# Designing a nanobody against the acyl carrier protein from Desulfoluna

Target, the Desulfoluna acyl carrier protein: MTVLGKIQATLADILDVDAENIGTETYLFRDLDVESIDLLELAVSLSSEFNIDVNDDEVFLKTLRVYLSEPGDHITDTRAYLMEKYPYLTASRVDEILADQEGGPVLKVKDIADYVTWRSDAA

Starting nanobody, numbered sequentially along the chain: QVQLQESGGGLVEAGGSLRLSCLGSGLDPNYYVGGWFRQAPGKEREFVASIIWARDRTNYADSVKGRFTISRDNAKNTVYLQMSSLKPEDTAVYYCAGKQLNEPYVWGQGTQVTVSS

Folding the sequences together gives this model.
């Protein structure tokens, strides 16, 4: 089973929904309405399943809007800043996020898969 | 900050039973996962069991299902691992682990479990 397939199955189990309804472009918050306890369970499940130490701030993008709104200094290249802060995101995904953020939380299933792959390769 | 203290390890004969305890301090029961991992010599640390405190939802590694039971005592802030039908391959250092939302894992110092044949 692929990394993405394992994440889809894990989310389906946590949320008690059909895994077939969870795609790469599915939003965790906007589409699946995940709550804080679901994120905790997901972080633990990813850590045990992939034998990695999941960092919640890195994987869930929960503080992304804080970084964009209140860095406390003059950020002249927001795109570069986000790519440095979240190295597993591609330039294309960062551009998508910057265009999408006014619609609410931007985290998608594909981002979690890319995080897991990146963290597993860094192990 | 969560702090964890294991107890209950020791030497036991194959087929026997042992109960490990993990006393936690500083945990938030609404957003806490307790767990156990183990590490045998020359092997990577592996997941054994976890419990989502607020949901009382448990999970087990396949190698221990049906033999080990994780539980928690809300009044004592303690997670237990009841181990039964122990095998020599269960010999390892067992680590209590705790996870809170937005925080890294916290680990106990480990307790040795040795299963003699």
């Amino acid at each position: 089973m692929t990394v993405l397939g394992k994440i889809q199955a894990t989310l389906a189990d946590i949320l008690d929904v059909d895994a077939e309804n969870i795609g790469t472009e599915t939003y965790l918050f906007r589409d699946l309405d995940v709550e804080s306890i679901d994120l905790l369970e997901l972080a633990v499940s990813l850590s045990s399943e992939f034998n990695i130490d999941v960092n919640d701030d890195e994987v869930f993008l929960k503080t992304l809007r804080v970084y964009l709104s209140e860095p406390g200094d003059h950020i002249t290249d927001t795109r570069a800043y986000l790519m440095e802060k979240y190295p597993y995101l591609t330039a294309s995904r960062v551009d998508e996020i910057l265009a999408d953020q006014e619609g609410g939380p931007v985290l998608k299933v594909k981002d979690i898969a890319d995080y897991v792959t990146w963290r597993s390769d860094a192990a | 900050q969560v702090q964890l203290q294991e107890s209950g390890g020791g030497l036991v004969e194959a087929g026997g039973s042992l109960r490990l305890s993990c006393l936690g301090s500083g945990l938030d029961p609404n957003y806490y996962v307790g767990g156990w991992f183990r590490q045998a010599p020359g092997k990577e640390r592996e997941f054994v069991a976890s419990i989502i405190w607020a949901r009382d939802r448990t999970n087990y590694a396949d190698s221990v299902k049906g033999r080990f039971t994780i539980s928690r005592d809300n009044a004592k802030n303690t997670v237990y691992l009841q181990m039964s039908s122990l095998k020599p391959e269960d010999t390892a250092v067992y680590y209590c682990a705790g996870k809170q939302l937005n925080e890294p894992y916290v680990w106990g110092q480990g307790t040795q479990v040795t299963v003699s044949s």

All structures and outcomes here were computed rather than measured, with each replacement judged from a prediction of the complex.

## Mutant 1: V33I

V33I in CDR1 was predicted to impair binding. Valine lay against the target's L40 and V44, and the longer isoleucine also reached E41. Elsewhere, the binder's I52 and R57 gained contacts, while its Y31 lost touch with target I37. These changes did not clearly explain the loss, and the starting design remained the incumbent.

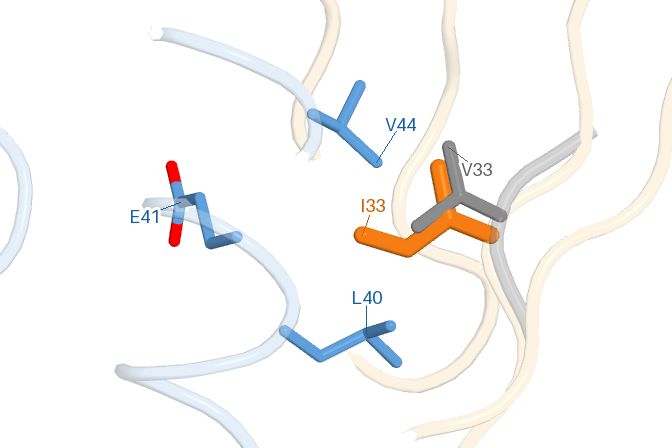
V33I beside target L40, E41 and V44, with the old side chain gray, the new one orange and target residues blue. Only one of the repeated predictions is pictured each time, with dashes for its possible hydrogen bonds; only those that persist from model to model count as bonds in the text.

## Mutant 2: R57K

R57K in CDR2 was predicted to be neutral. Lysine formed the same salt bridges to the target's D13 and E41 as arginine, suggesting that either long, positive side chain could serve this acidic patch. The incumbent kept arginine.

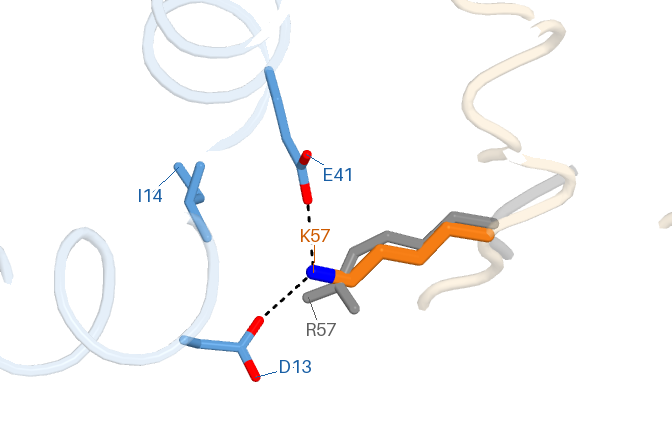
R57K with target D13, I14 and E41.

## Mutant 3: N102Y

N102Y in CDR3 gave a predicted gain and became the incumbent. Asparagine had offered only a backbone hydrogen bond to the target's D56. Tyrosine kept that bond, rested against D56, D57, F60 and K62, and hydrogen-bonded to R65. The binder's neighboring L101 also picked up target D56 and F60. The broad ring probably helped by covering surface that asparagine had left unused.

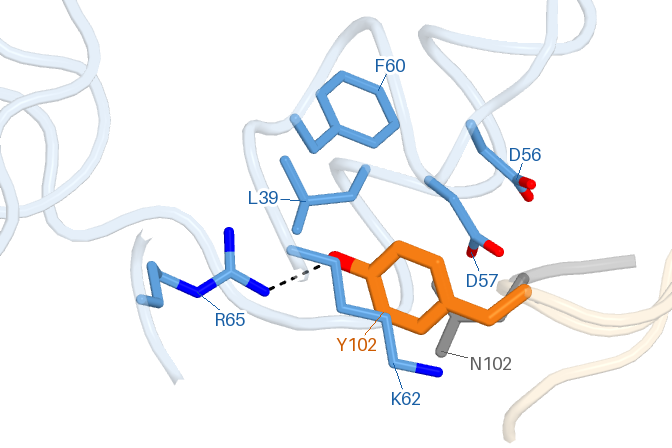
N102Y among target D56, D57, F60, K62 and R65.

## Mutant 4: N59L/Y102K

N59L/Y102K was expected to reduce affinity sharply and was discarded. Position 59 in CDR2 stayed marginal to the interface with either side chain. Lysine at 102 retained the backbone bond to target D56 but otherwise lay only against K62, a like charge, and the binder's L101 lost target F60. Removing the ring was the likelier cause, although the replacements were not tested separately.

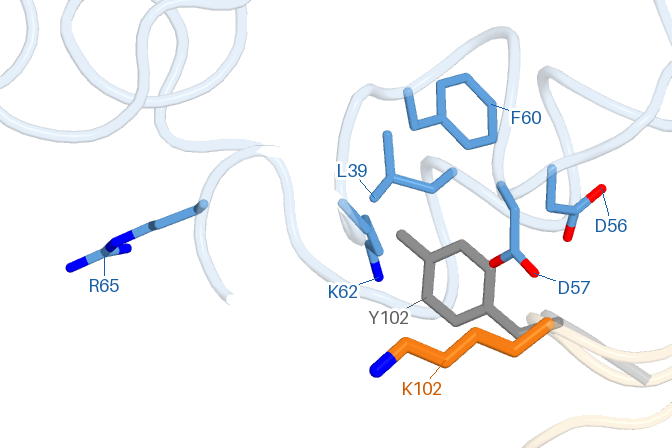
Y102K among target D56, D57, F60, K62 and R65.

## Mutant 5: K99F

K99F in CDR3 produced a large predicted loss. Lysine had formed a salt bridge with the target's D56, which an uncharged phenylalanine cannot do. The mutant could not be placed reliably on the target, so its contacts were unknown, and lysine stayed.

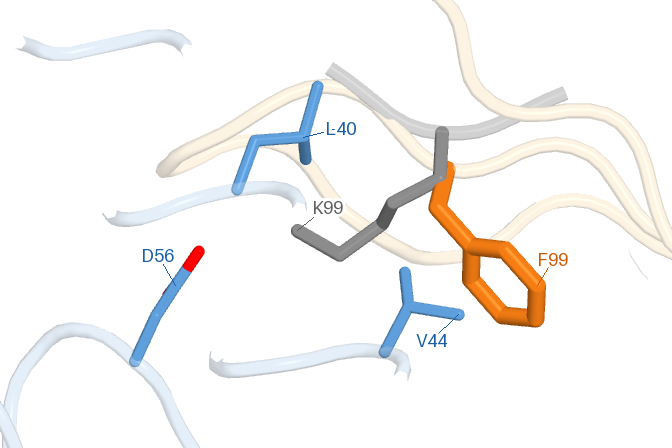
K99F with target L40, V44 and D56.

## Mutant 6: V33I/I52V

V33I/I52V was a better predicted binder and took over as incumbent. Isoleucine at 33 again added target E41 to L40 and V44, while the smaller valine at 52 in CDR2 preserved contact with I37 and E41. The binder's K99 also gained target L40.

Both positions met E41, so shrinking one side chain may have made room for enlarging the other. However, I52V was never tried alone, and Y102 had arrived since V33I was first tested, so neither replacement could be credited individually.

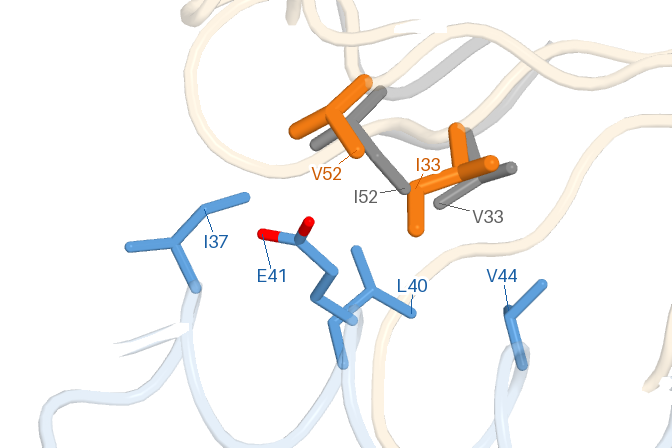
V33I/I52V against target I37, L40, E41 and V44.

## Mutant 7: N30S

N30S in CDR1 left predicted binding essentially unchanged. Both small polar residues only grazed the target's I37, so there was probably little to gain or lose. Asparagine was retained.

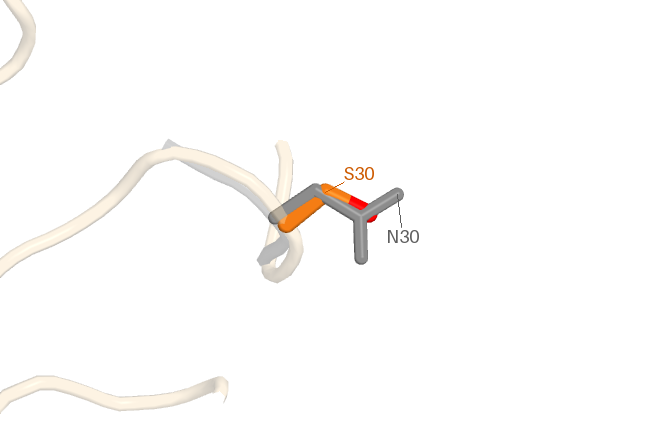
N30S, with no target residue close enough to be drawn.

## Mutant 8: R57T

R57T was predicted to be deleterious and was dropped. The short, neutral threonine gave up the salt bridges to target D13 and E41 and found no consistent partner. Since lysine had been tolerated, this position appeared to need reach and positive charge.

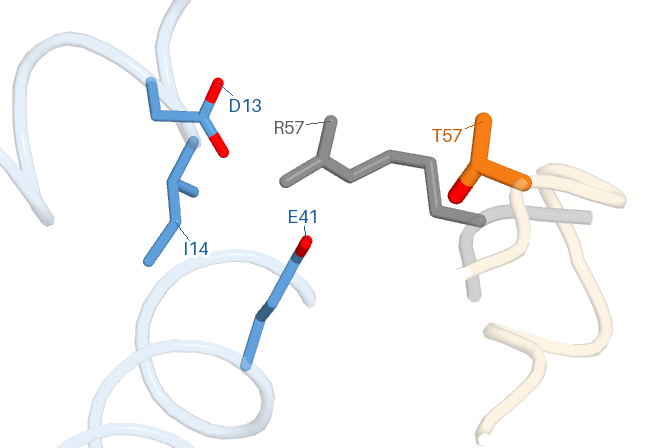
R57T with target D13, I14 and E41.

## Mutant 9: Y31N

Y31N in CDR1 was expected to enhance affinity, making it the new incumbent. Tyrosine had rested against the target's S36, whereas asparagine merely brushed I37 and L40. The binder's framework residue F47 also lost its contact with target S48. The interface gained nothing obvious, so the contacts did not account for the improvement.

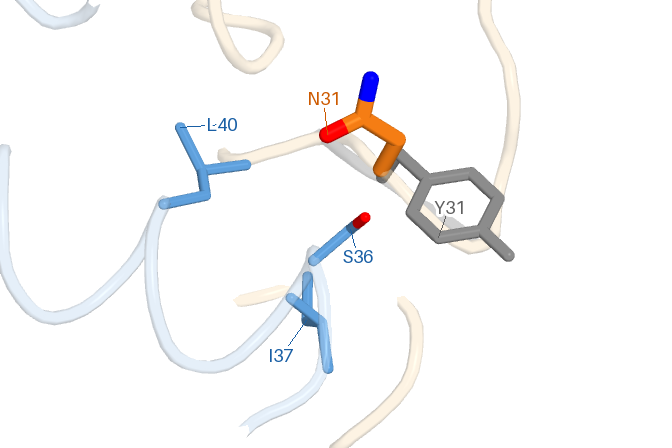
Y31N near target S36, I37 and L40.

## Mutant 10: N31M

N31M made a poorer predicted binder. Methionine restored the contact with target S36 that tyrosine had made, yet asparagine still came out ahead and was kept. Touching S36 from this position was apparently no advantage in itself.

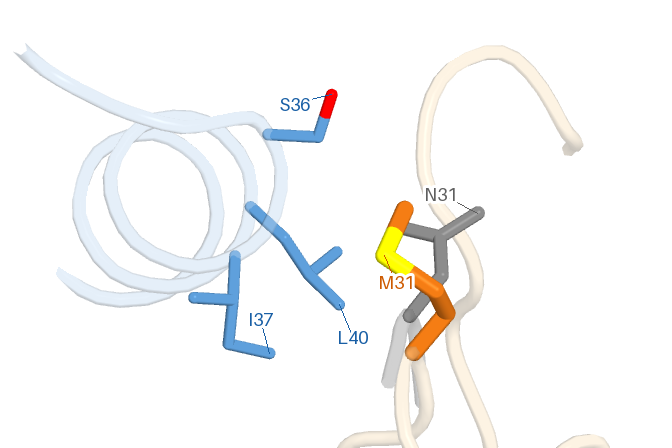
N31M near target S36, I37 and L40.

## Mutant 11: L101Y

L101Y in CDR3 was predicted to impair binding severely. Leucine sat among the target's S36, L39, L40, D56 and F60, and tyrosine kept all but D56. Farther away, the binder's R55 switched a salt bridge from target E41 to E35. A larger ring with a polar tip may have fitted this mostly hydrophobic site poorly and shifted the binder. Leucine remained in place.

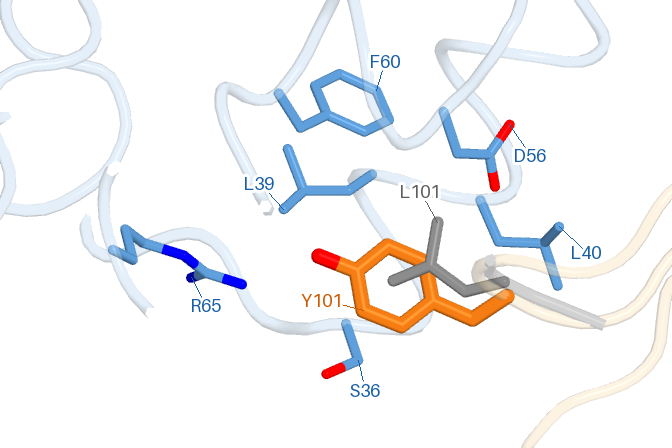
L101Y among target S36, L39, L40, D56 and F60.

## Mutant 12: N31T

N31T led to a predicted loss and was not carried forward. Threonine skimmed the target's I37 and L40 just as asparagine did, leaving no explanation in the contacts. Being small and polar was evidently not sufficient.

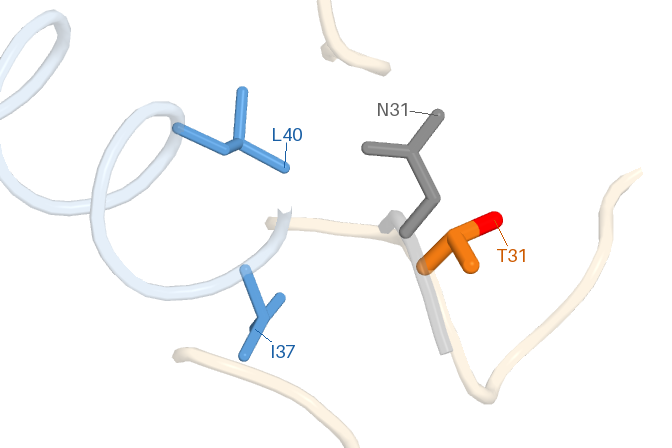
N31T near target I37 and L40.

## Mutant 13: K99Y

K99Y was a much poorer predicted binder, so the incumbent stood. Tyrosine kept lysine's contacts with target L40 and V44 and added A43, but the salt bridge to D56 became a hydrogen bond. The binder's I33 also lost target E41. Together with K99F, this suggested that an aromatic ring was no substitute for a flexible chain ending in a positive charge.

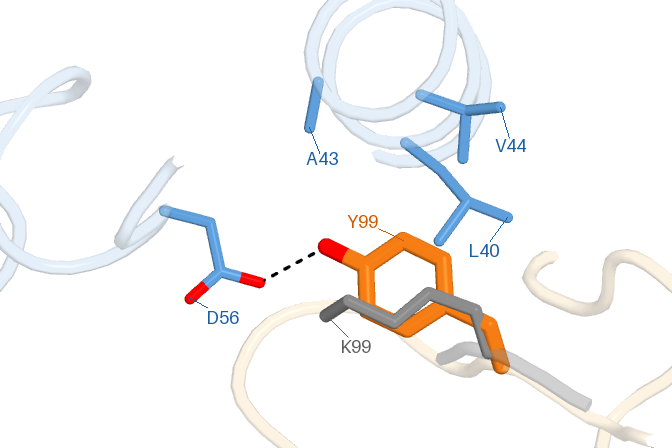
K99Y with target L40, A43, V44 and D56.

## Mutant 14: Y102L

Y102L was expected to reduce affinity. Leucine maintained the backbone bond to target D56 and lay against D56, D57 and K62, but it missed F60. Asparagine and lysine had also missed F60, which supported the idea that reaching this ring was part of tyrosine's advantage. Tyrosine was kept.

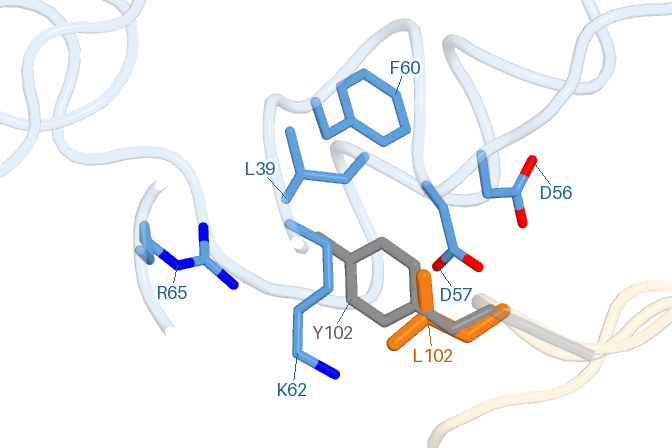
Y102L among target D56, D57, F60 and K62.

## Mutant 15: Y32M

Y32M in CDR1 was predicted to be deleterious and was set aside. Both residues made only glancing contact with the target's I37 and L40, so the interface offered no clear reason. Tyrosine may instead have supported the shape of the binder's loop.

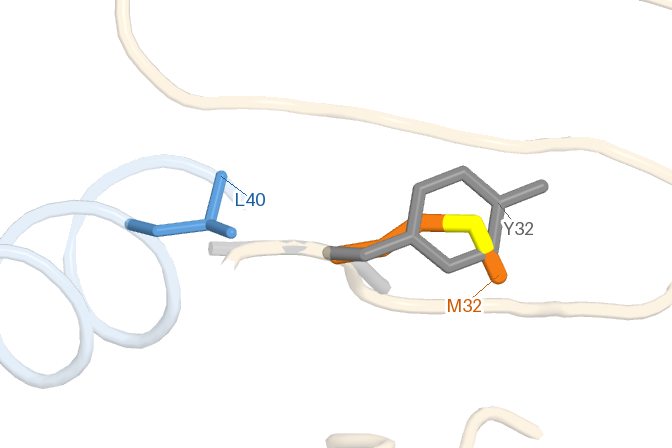
Y32M near target L40.

## Mutant 16: N31V

With N31V, the result was a predicted loss. Valine traded asparagine's faint contacts with target I37 and L40 for a firmer one with S36. As with methionine, a hydrophobic side chain here brought no benefit, and the incumbent was unchanged.

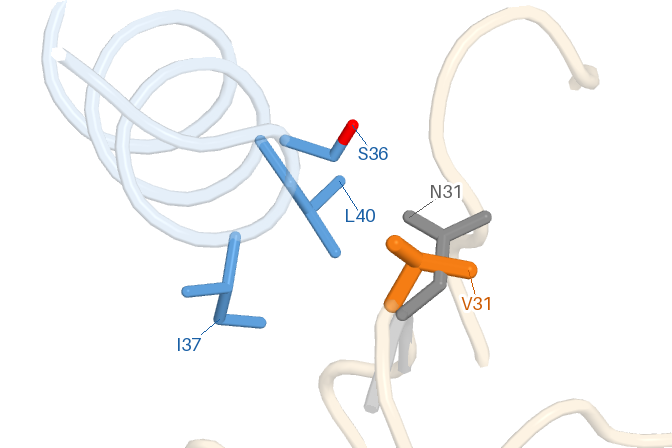
N31V near target S36, I37 and L40.

## Mutant 17: Y32P

Y32P was predicted to impair binding greatly and was rejected. Proline lost even tyrosine's light touch on target I37 and L40, and the binder's adjacent I33 lost target E41. Proline restricts the backbone and lacks an amide hydrogen, so it may have distorted CDR1, consistent with a structural role for position 32.

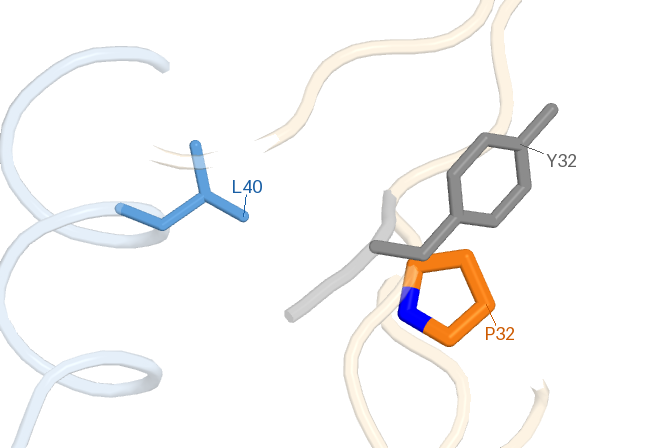
Y32P near target L40.

## Mutant 18: K99T/Y105F

K99T/Y105F, both in CDR3, caused a large predicted loss and was not adopted. Threonine lost the salt bridge to target D56 and scarcely reached L40 and V44, while position 105 lost a faint contact with V44. The binder's R55 also exchanged target E41 for E35, and its Y102 slipped off target F60. The earlier replacements at 99 pointed toward the missing lysine, but a contribution from Y105F could not be excluded.

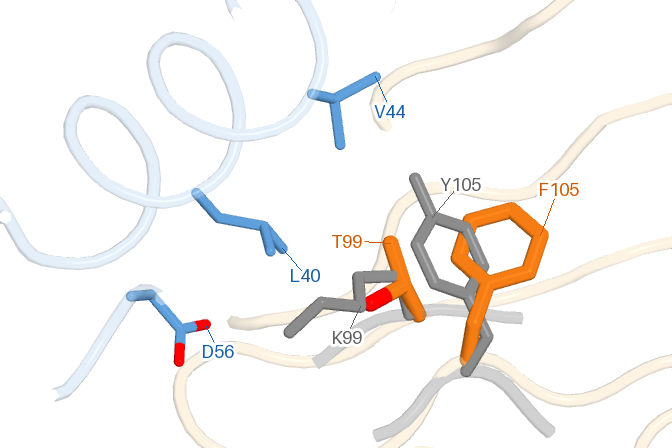
K99T/Y105F with target L40, V44 and D56.

## Mutant 19: N31I/V52L

N31I/V52L was expected to reduce affinity, and the incumbent was retained. Isoleucine at 31 grazed target I37 and L40 as asparagine had, and leucine at 52 met I37 and E41 as valine had. The contacts neither explained the loss nor showed which replacement caused it.

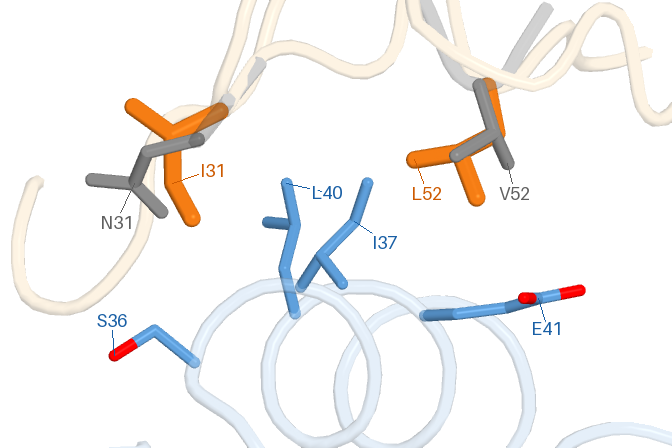
N31I/V52L with target S36, I37, L40 and E41.

## What this target wants from a binder

The best design carried Y31N/V33I/I52V/N102Y and was a far better predicted binder than the starting nanobody, with a confidently modelled interface.

Final sequence: QVQLQESGGGLVEAGGSLRLSCLGSGLDPNNYIGGWFRQAPGKEREFVASIVWARDRTNYADSVKGRFTISRDNAKNTVYLQMSSLKPEDTAVYYCAGKQLYEPYVWGQGTQVTVSS

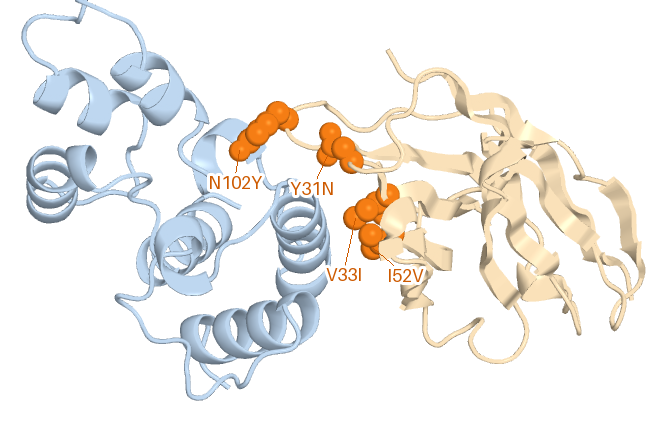
The final complex, with the target pale blue, the binder pale orange and side chains that differ from the start as orange spheres.

The predictions favored positive side chains facing the target's acidic residues. Binder K99 paired with target D56, and every mutant lacking it suffered a large predicted loss. Arginine or lysine at binder position 57 served target D13 and E41. The binder's R55 bridged to target D38 and E41, although it was never varied.

On the target's helical surface around I37, L39, L40 and V44, the predictions favored aliphatic side chains: leucine at binder position 101, and isoleucine at 33 together with valine at 52. At binder position 102 they favored tyrosine, which spanned target D56, D57, F60 and K62 while keeping a backbone hydrogen bond to D56.

At the edge of the interface, the predictions preferred the binder's N31 and Y32 to every alternative tried, despite their faint contacts. They argued against removing the positive charge at binder position 57 or 99, placing tyrosine at 101 or proline at 32, and assuming that extra contact alone would improve a design.